Interviewer: The target is a bacterial MerR family transcriptional regulator.

Target sequence: MTQTLTQTPPQSLDGEAHQQTAAGEQDTEQDTAYDIAEVAALTGLTPHTLRYYERAGLVRSPRRDATGRRRYDDRDLSWLRFLTRLRSTGMPIRVVRDYVELCWAGDGNEAERLEILEAHRDVLRERLAQAQHDLEHIDLKIALYRKALP

Starting binder: MSAETYDRVYDLEQQFLDRIGGLDDEEQDRLASAAYRFLDENEADLGPASGLTVEELAERFFRRNRR

In silico complex, binder last:
């Protein structure tokens, strides 16, 4: 039994792989979709922020229902949760957009995607080092007070 | 981009989001596009070496785009 299973694992350790799942799901926008208020509640975003992400190119324009209202599907929600996770780590919208543009440009730019993520990791490491330094200062203050108490 | 410049850009974008979100839909669309361009056009001012605060950068944006 060969693994020609060239059905090798998806490329990503993050949510972008979910946006690339194969078709085969039910698709009627009226039965399975979320409106903008529901997506906002599920992601912790505001409707304004969702529109801003659309205008900034971080998300695809969602489908519209018969009355013209935005309808998001589960793939949109998964993608938004991924973006929210990146944003929660302190990644600016501008940087998220650079990353997203590479994802949508298709295969062959994985090195550039990695560079963006590695740069962000370095920022996070710097923040962690600063927090550890701050903790050491607080620990010194605590030790001084403990010596002064009976 | 240094961690300090990262934080400044993040904070500026939060000010854009907060202040644009209180406006009508037409203004939101117009200003969202302008906000993205502002960051590209003013890249040299985004870092702390510029001497500008995030508040001063936000005020420049909204002043230039008032209408």
């Amino acid at each position: 039994m060969t693994q020609t299973l060239t059905q090798t694992p998806p490329q990503s350790l993050d949510g972008e792989a979910h946006q690339q799942t194969a078709a085969g799901e039910q698709d009627t926008e009226q039965d399975t979709a979320y409106d903008i208020a529901e997506v906002a509640a599920l992601t912790g975003l505001t409707p304004h922020t969702l529109r801003y992400y659309e205008r900034a190119g971080l998300v695809r324009s969602p489908r519209r229902d018969a009355t013209g209202r935005r309808r998001y599907d589960d793939r949109d929600l998964s993608w938004l949760r991924f973006l929210t996770r990146l944003r929660s780590t302190g990644m600016p919208i501008r940087v998220v957009r650079d990353y997203v543009e590479l994802c949508w440009a298709g295969d062959g730019n994985e090195a550039e995607r990695l560079e963006i993520l590695e740069a962000h990791r370095d920022v996070l490491r710097e923040r962690l080092a600063q927090a550890q330094h701050d903790l050491e200062h607080i620990d010194l203050k605590i030790a001084l007070y403990r010596k002064a108490l009976p | 981009m240094s961690a300090e410049t990262y934080d400044r850009v993040y904070d500026l974008e939060q000010q854009f989001l907060d202040r644009i979100g209180g406006l009508d839909d037409e203004e939101q669309d117009r200003l969202a596009s302008a906000a993205y361009r502002f960051l590209d056009e003013n890249e040299a001012d985004l870092g702390p070496a510029s001497g500008l605060t995030v508040e001063e950068l936000a005020e420049r944006f909204f002043r230039r785009n008032r209408r």

Designer: Every structure and binding outcome here is inferred by computation, not measured.

Interviewer: Binder E13, in the first helix, lies against target P92 and I93 and hydrogen-bonds to the backbone of I93 and R94. Does E13A raise, lower or preserve binding?

Designer: It lowers predicted binding sharply, leaving no reliable pose. Alanine has no carboxylate to accept backbone hydrogen bonds, so the binder probably loses an anchor. The starting design remains the parent.

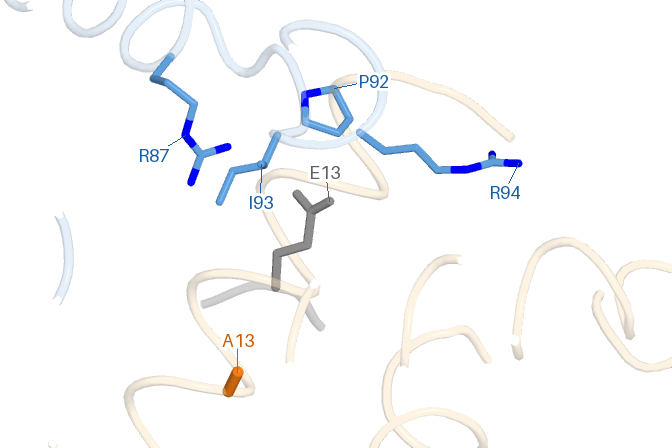
E13A on the parent's pose near target I93 and R94, with the old side chain gray, the new one orange and target residues blue. These views use one predicted model apiece and draw its polar contacts as dashes; a bond that most other predictions lack is treated as absent in the text.

Interviewer: Binder Y6 rests on target P92, V95, H120 and V123. In the second helix, D29 pairs with target R55 and Y36 hydrogen-bonds to target R97. Is Y6L with D29R and Y36M a help, a hindrance or neither?

Designer: A large hindrance in the prediction, with no clear placement. Putting arginine opposite R55 and shrinking the Y6 ring are both plausible causes, but I can't separate the edits.

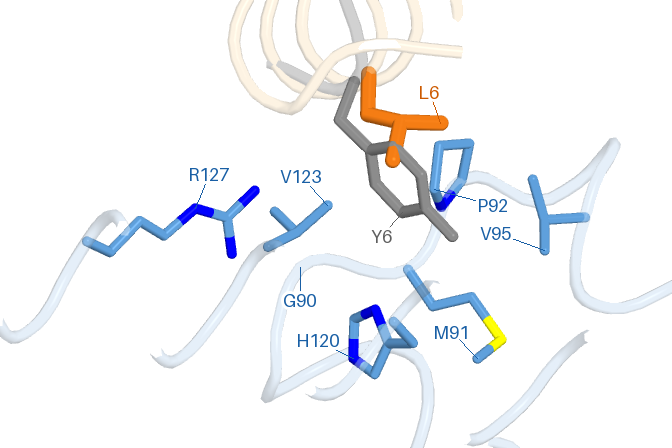
Y6L on the parent's pose near target P92, V95, H120 and V123.

Interviewer: Binder G47 sits in a loop with no steady target contact. Claim: G47D and the parent bind about equally. True or false?

Designer: True, as modelled. The aspartate also stays clear of the target, which likely explains it. Binder Y36 picks up contact with target R94, but the edit isn't kept.

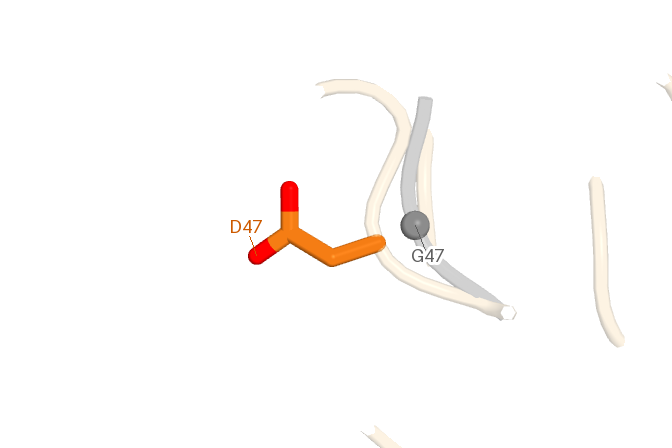
G47D, with no target residue close enough to draw.

Interviewer: Binder Y10 covers target R87, G90, M91 and P92, while Q28 hydrogen-bonds to target R51 and Y36 to R97. Rank Y10E with Q28Y and Y36V against the parent.

Designer: The variant is predicted to be stronger and becomes the parent. E10 forms a salt bridge with target R87. Y28 lies against target H48 and R51 and hydrogen-bonds to the backbone of H48 and Y52, while V36 nestles against target Y52 and A56. Binder D29 now pairs with R51, and Q14 loses its bond to R87. The second helix may sit more snugly, though no single edit can take the credit.

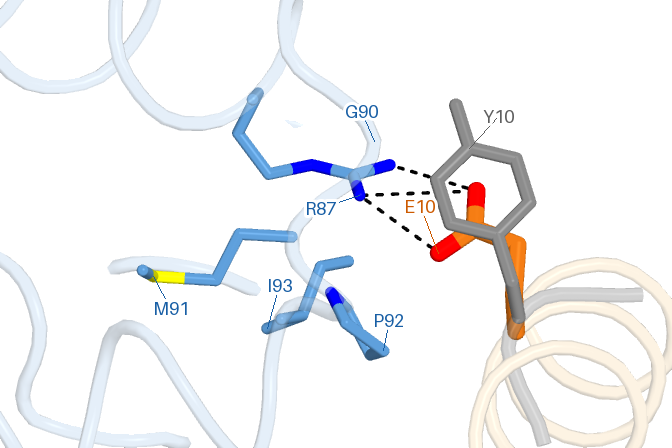
Y10E near target R87, G90, M91 and P92.

Interviewer: Binder E13 holds the backbone of target I93 and R94, L17 touches target Y52, and D29 pairs with R51. Is E13T with L17I and D29V worth pursuing?

Designer: No, it is expected to bind far worse and finds no dependable pose. Threonine is probably too short to replace E13, and valine can't form D29's salt bridge. Isoleucine's share is unknown.

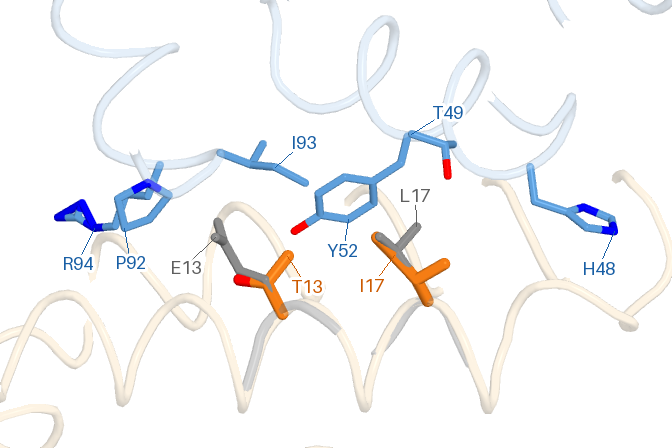
E13T and L17I on the parent's pose near target Y52, I93 and R94.

Interviewer: In this parent, binder E13 still touches target I93 and makes those backbone bonds. What does E13A alone do to binding here?

Designer: It lowers it steeply in the model, again without a credible pose. The improved surroundings apparently can't compensate for losing this glutamate.

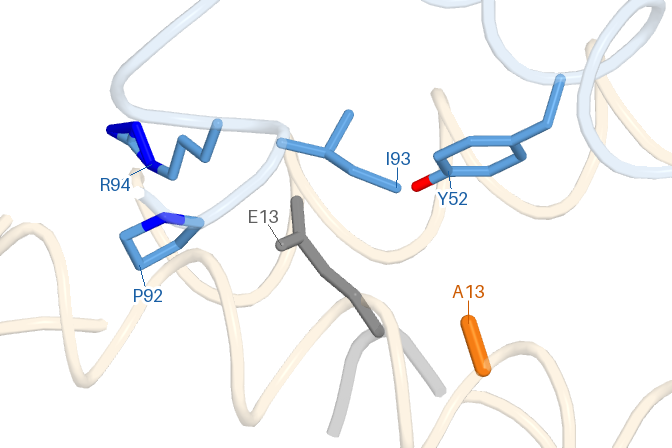
E13A on the parent's pose near target P92, I93 and R94.

Interviewer: Binder Y28 contacts target H48, R51 and Y52, D40 bridges target R94 and R97, and L46 grazes R94. Your verdict on Y28L with D40H and L46V?

Designer: A major hindrance, computationally, with no settled pose. Leucine can't make the tyrosine's hydrogen bonds, and histidine removes a negative charge between arginines. Either loss could matter.

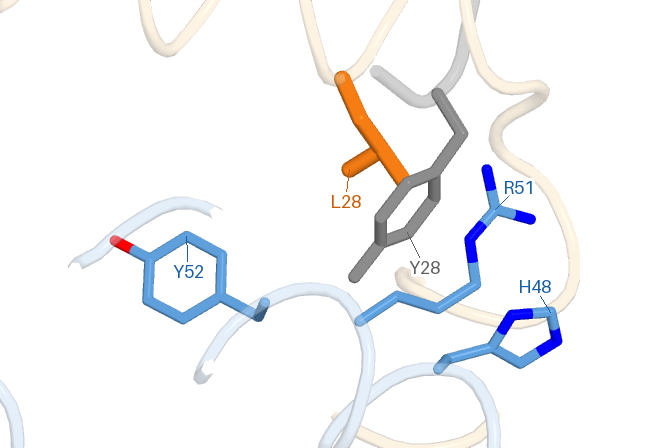
Y28L on the parent's pose near target H48, R51 and Y52.

Interviewer: Binder Y6 keeps its packing and hydrogen-bonds to target H120. E10 pairs with target R87, and L39 leans on target R94. True or false: Y6D with E10D and L39K binds about like the parent?

Designer: False; predicted binding is far worse and the placement is uncertain. The variant puts charge on a largely nonpolar patch, shortens the reach to R87 and brings lysine beside an arginine. Any of these could contribute.

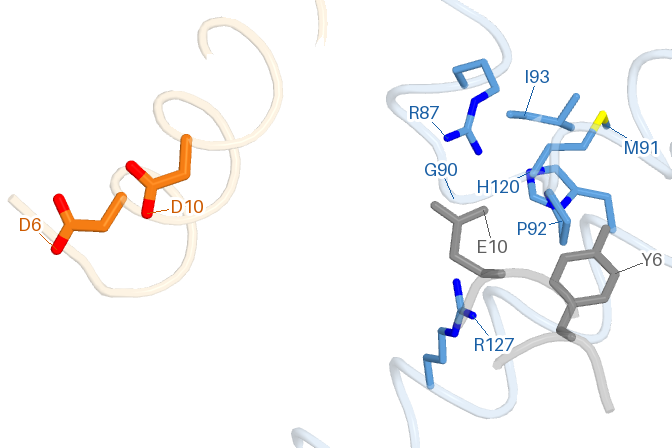
Y6D and E10D on the parent's pose near target R87, P92 and H120.

Interviewer: Binder D25 and D29 pair with target R51, and D40 with R94 and R97. Which binds more strongly, the parent or D25Y with D29E and D40R?

Designer: The parent, by a wide predicted margin; the variant has no trustworthy pose. D29E keeps its charge, but the other edits remove one acid and reverse another, which probably suits this arginine-rich surface poorly.

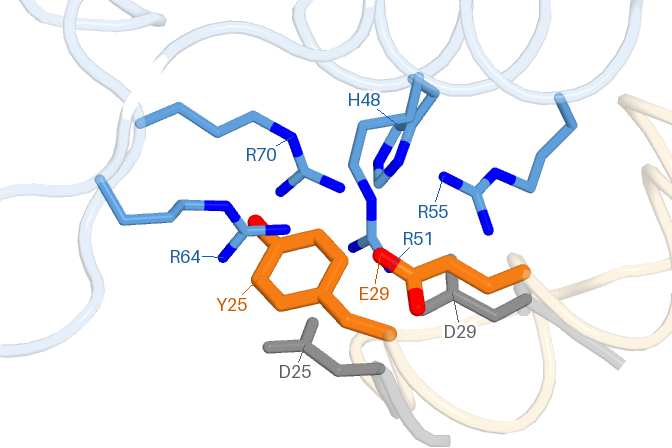
D25Y and D29E on the parent's pose near target R51 and R55.

Interviewer: Binder E10 has its salt bridge to target R87. Is E10F worth pursuing?

Designer: Not for binding, which is predicted to be about unchanged, so the parent stays. F10 spreads over target G90, M91 and P92, and binder Q14 regains its hydrogen bond to R87. Those gains seem to offset the lost salt bridge.

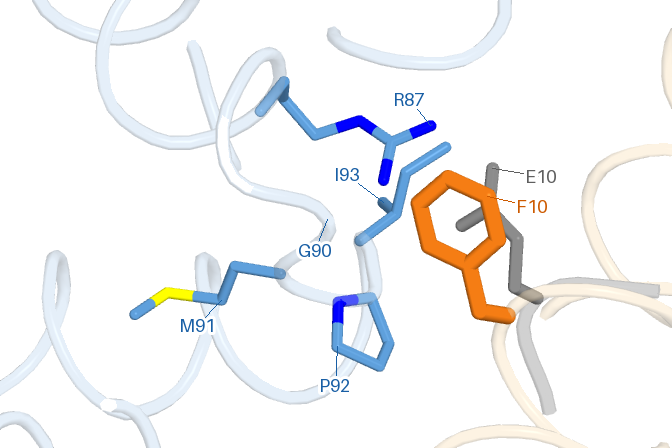
E10F near target R87, G90, M91 and P92.

Interviewer: Binder S33, in the second helix, only brushes target R55. Does S33D raise, lower or preserve binding?

Designer: It raises predicted binding, and this variant becomes the parent. D33 forms a salt bridge with R55. As this is the only edit, that pairing is the likely reason.

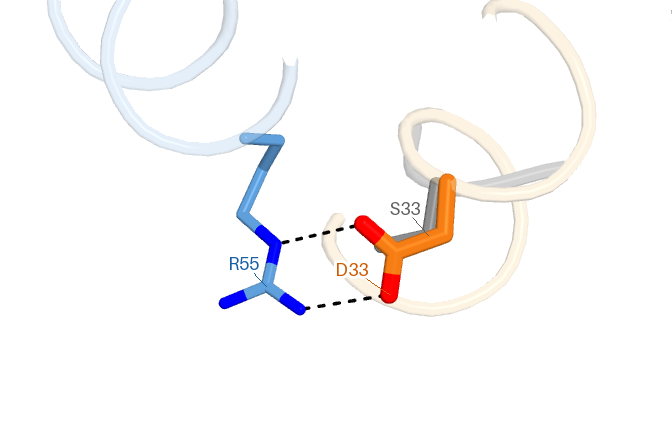
S33D beside target R55.

Interviewer: Binder Y6 lies on target P92, V95, H120 and V123, F16 skims target Y52, and L17 sits against H48 and Y52. Do Y6L, F16L and L17A together help or hinder?

Designer: They hinder heavily in the model, and no firm pose emerges. All three side chains shrink, which may leave gaps along the first helix.

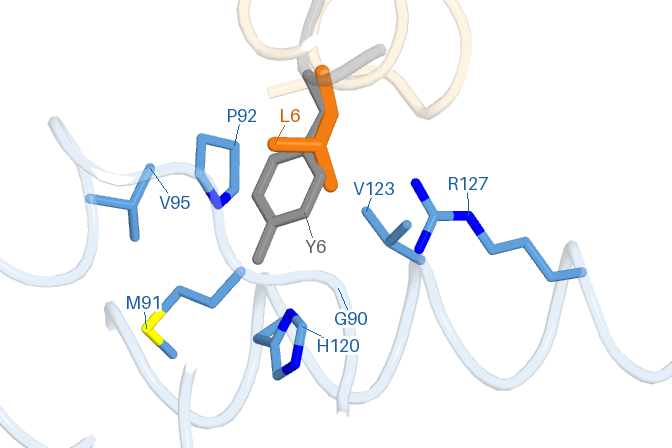
Y6L on the parent's pose near target P92, V95, H120 and V123.

Interviewer: Take binder L17 alone, against target H48 and Y52. Claim: L17Y binds about as well as the parent.

Designer: False; it is computed to bind far worse. Y17 touches target Y52 and I93 but loses H48, and binder Y28 loses its hydrogen bond to the Y52 backbone. The ring may be too bulky, disturbing its neighbours.

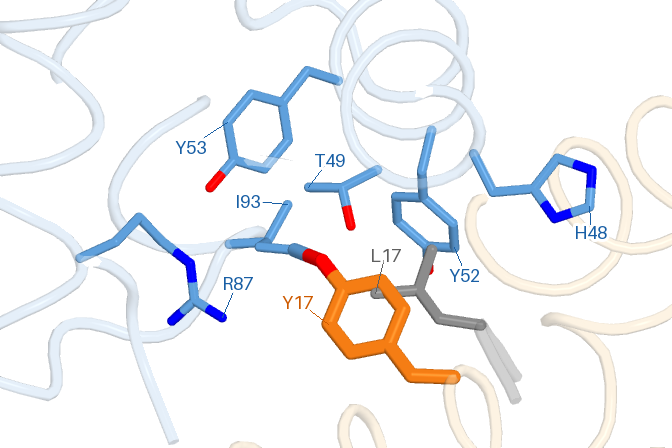
L17Y near target H48, Y52 and I93.

Interviewer: Binder V9 grazes target P92 and R94, E10 pairs with R87, D11 has no steady contact, and Y28 engages H48, R51 and Y52. Rank V9I with E10F, D11E and Y28N against the parent.

Designer: The variant appears stronger in the prediction and is the new parent. I9 settles on target P92, and F10 covers target R87, G90, M91 and P92. N28 keeps contact only with target H48, and E11 makes no steady contact. Binder Q14 bonds to R87 again, while L17 gains target T49 and a backbone hydrogen bond to H48. Better first-helix packing may explain it, but E10F alone was neutral earlier, so the credit goes to the combination.

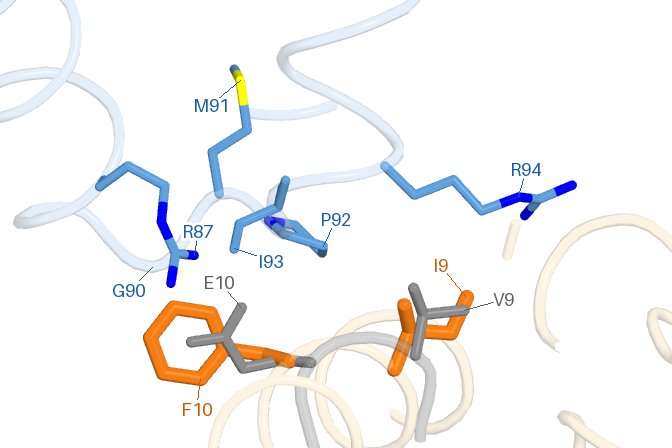
E10F and V9I near target R87, G90, M91 and P92.

Interviewer: Binder A35, in the second helix, sits against target Y52. Is A35F worth pursuing?

Designer: No, modelled binding is far worse, with no convincing pose. A space that fits a methyl group probably can't take a phenyl ring.

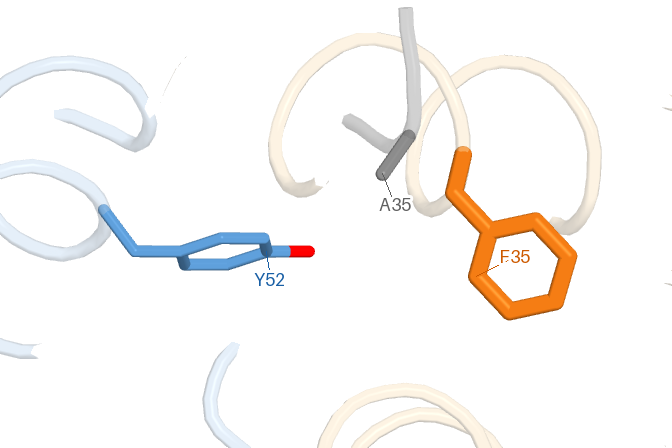
A35F on the parent's pose beside target Y52.

Interviewer: Binder F10 covers target R87 and G90 to P92, G21 just reaches H48, and D33 pairs with R55. Which way does F10A with G21E and D33H move binding?

Designer: Far down, by prediction. A10 touches only target P92, and binder Q14 loses its bond to R87. H33 still lies against R55 but without the salt bridge. New contacts, binder E21 with target H48 and binder L39 with target R94, apparently don't cover those losses.

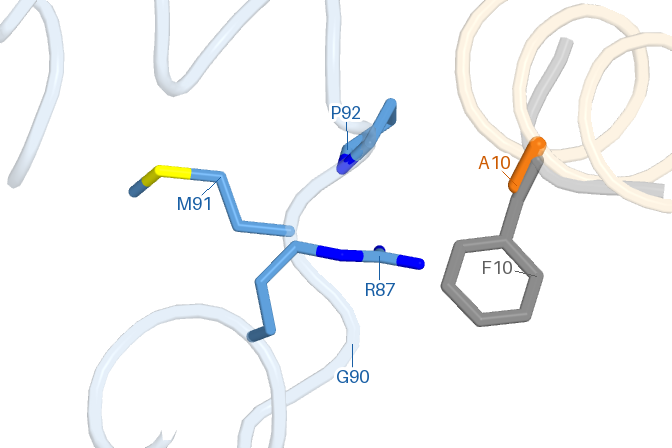
F10A near target R87, G90, M91 and P92.

Interviewer: Binder Y6 contacts target M91, P92, H120 and V123, and F16 skims Y52. D25 pairs with target R51, and A32 sits against Y52 and R55. Your verdict on Y6R, F16Y, D25Q and A32K together?

Designer: A severe predicted hindrance, with the binder's position unresolved. Adding positive charges and removing an acid likely works against the target's arginines, and lysine may crowd position 32. No edit is isolated, though.

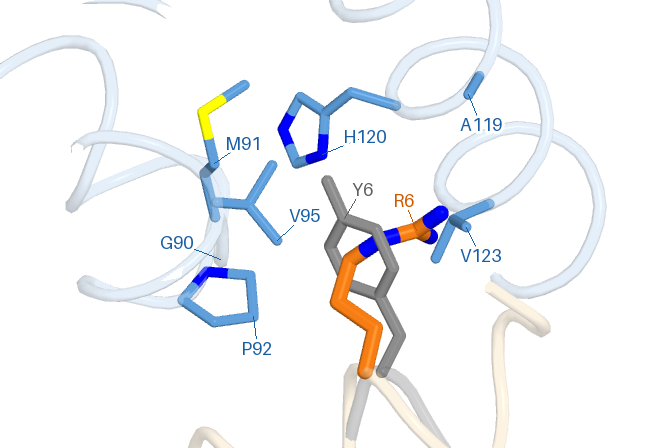
Y6R on the parent's pose near target M91, P92, H120 and V123.

Interviewer: Binder L17 contacts target H48, T49 and Y52, D33 pairs with R55, and V36 rests on Y52 and A56. True or false: L17Y with D33E and V36L binds about like the parent?

Designer: False; it is expected to bind far worse and yields no reliable pose. L17Y was damaging alone in an earlier parent and may suffice here, so the other two edits can't be judged.

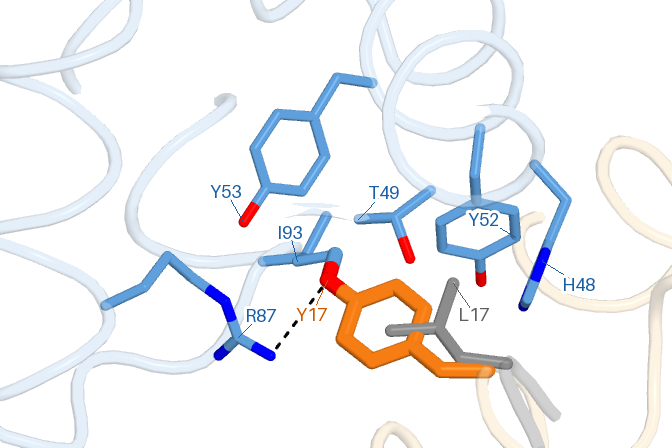
L17Y near target H48, T49 and Y52.

Interviewer: Which design is best overall?

Designer: The current parent, which differs from the start by V9I, Y10F, D11E, Q28N, S33D and Y36V. It is predicted to bind far better, with a confidently modelled interface.

Final binder: MSAETYDRIFELEQQFLDRIGGLDDEENDRLADAAVRFLDENEADLGPASGLTVEELAERFFRRNRR

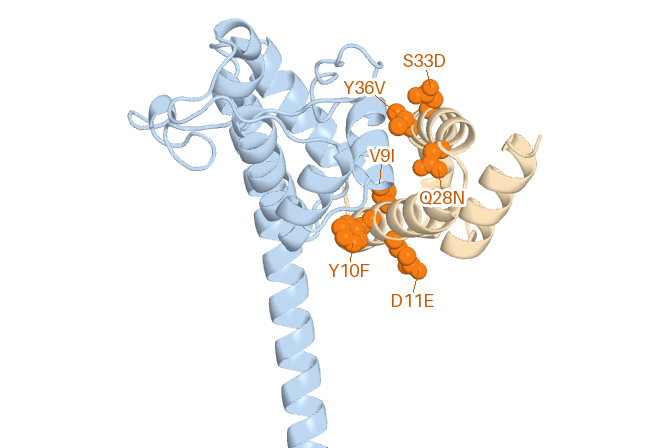
The final complex, target pale blue and binder pale orange, with side chains that differ from the start as orange spheres.

Interviewer: What does this target want from a binder?

Designer: On the first helix, the predictions favor glutamate at 13 to hold the backbone of target I93 and R94. Around it they favor Y6, I9 and F10 packed over the target's P92 loop, though glutamate also serves at 10 and Y6 was never edited alone. Near target Y52 they favor modest nonpolar side chains: leucine at 17, alanine at 32 and 35, and valine at 36.

They also favor acids facing the target's arginines: binder D25 and D29 for R51, D33 for R55, D40 for R94 and R97, and E43 for R94. Of these, only D33 is supported by a single edit.

The clearest things to avoid are truncating E13 and putting large rings at 17 or 35. The combined edits also suggest keeping positive charge away from this arginine-rich face.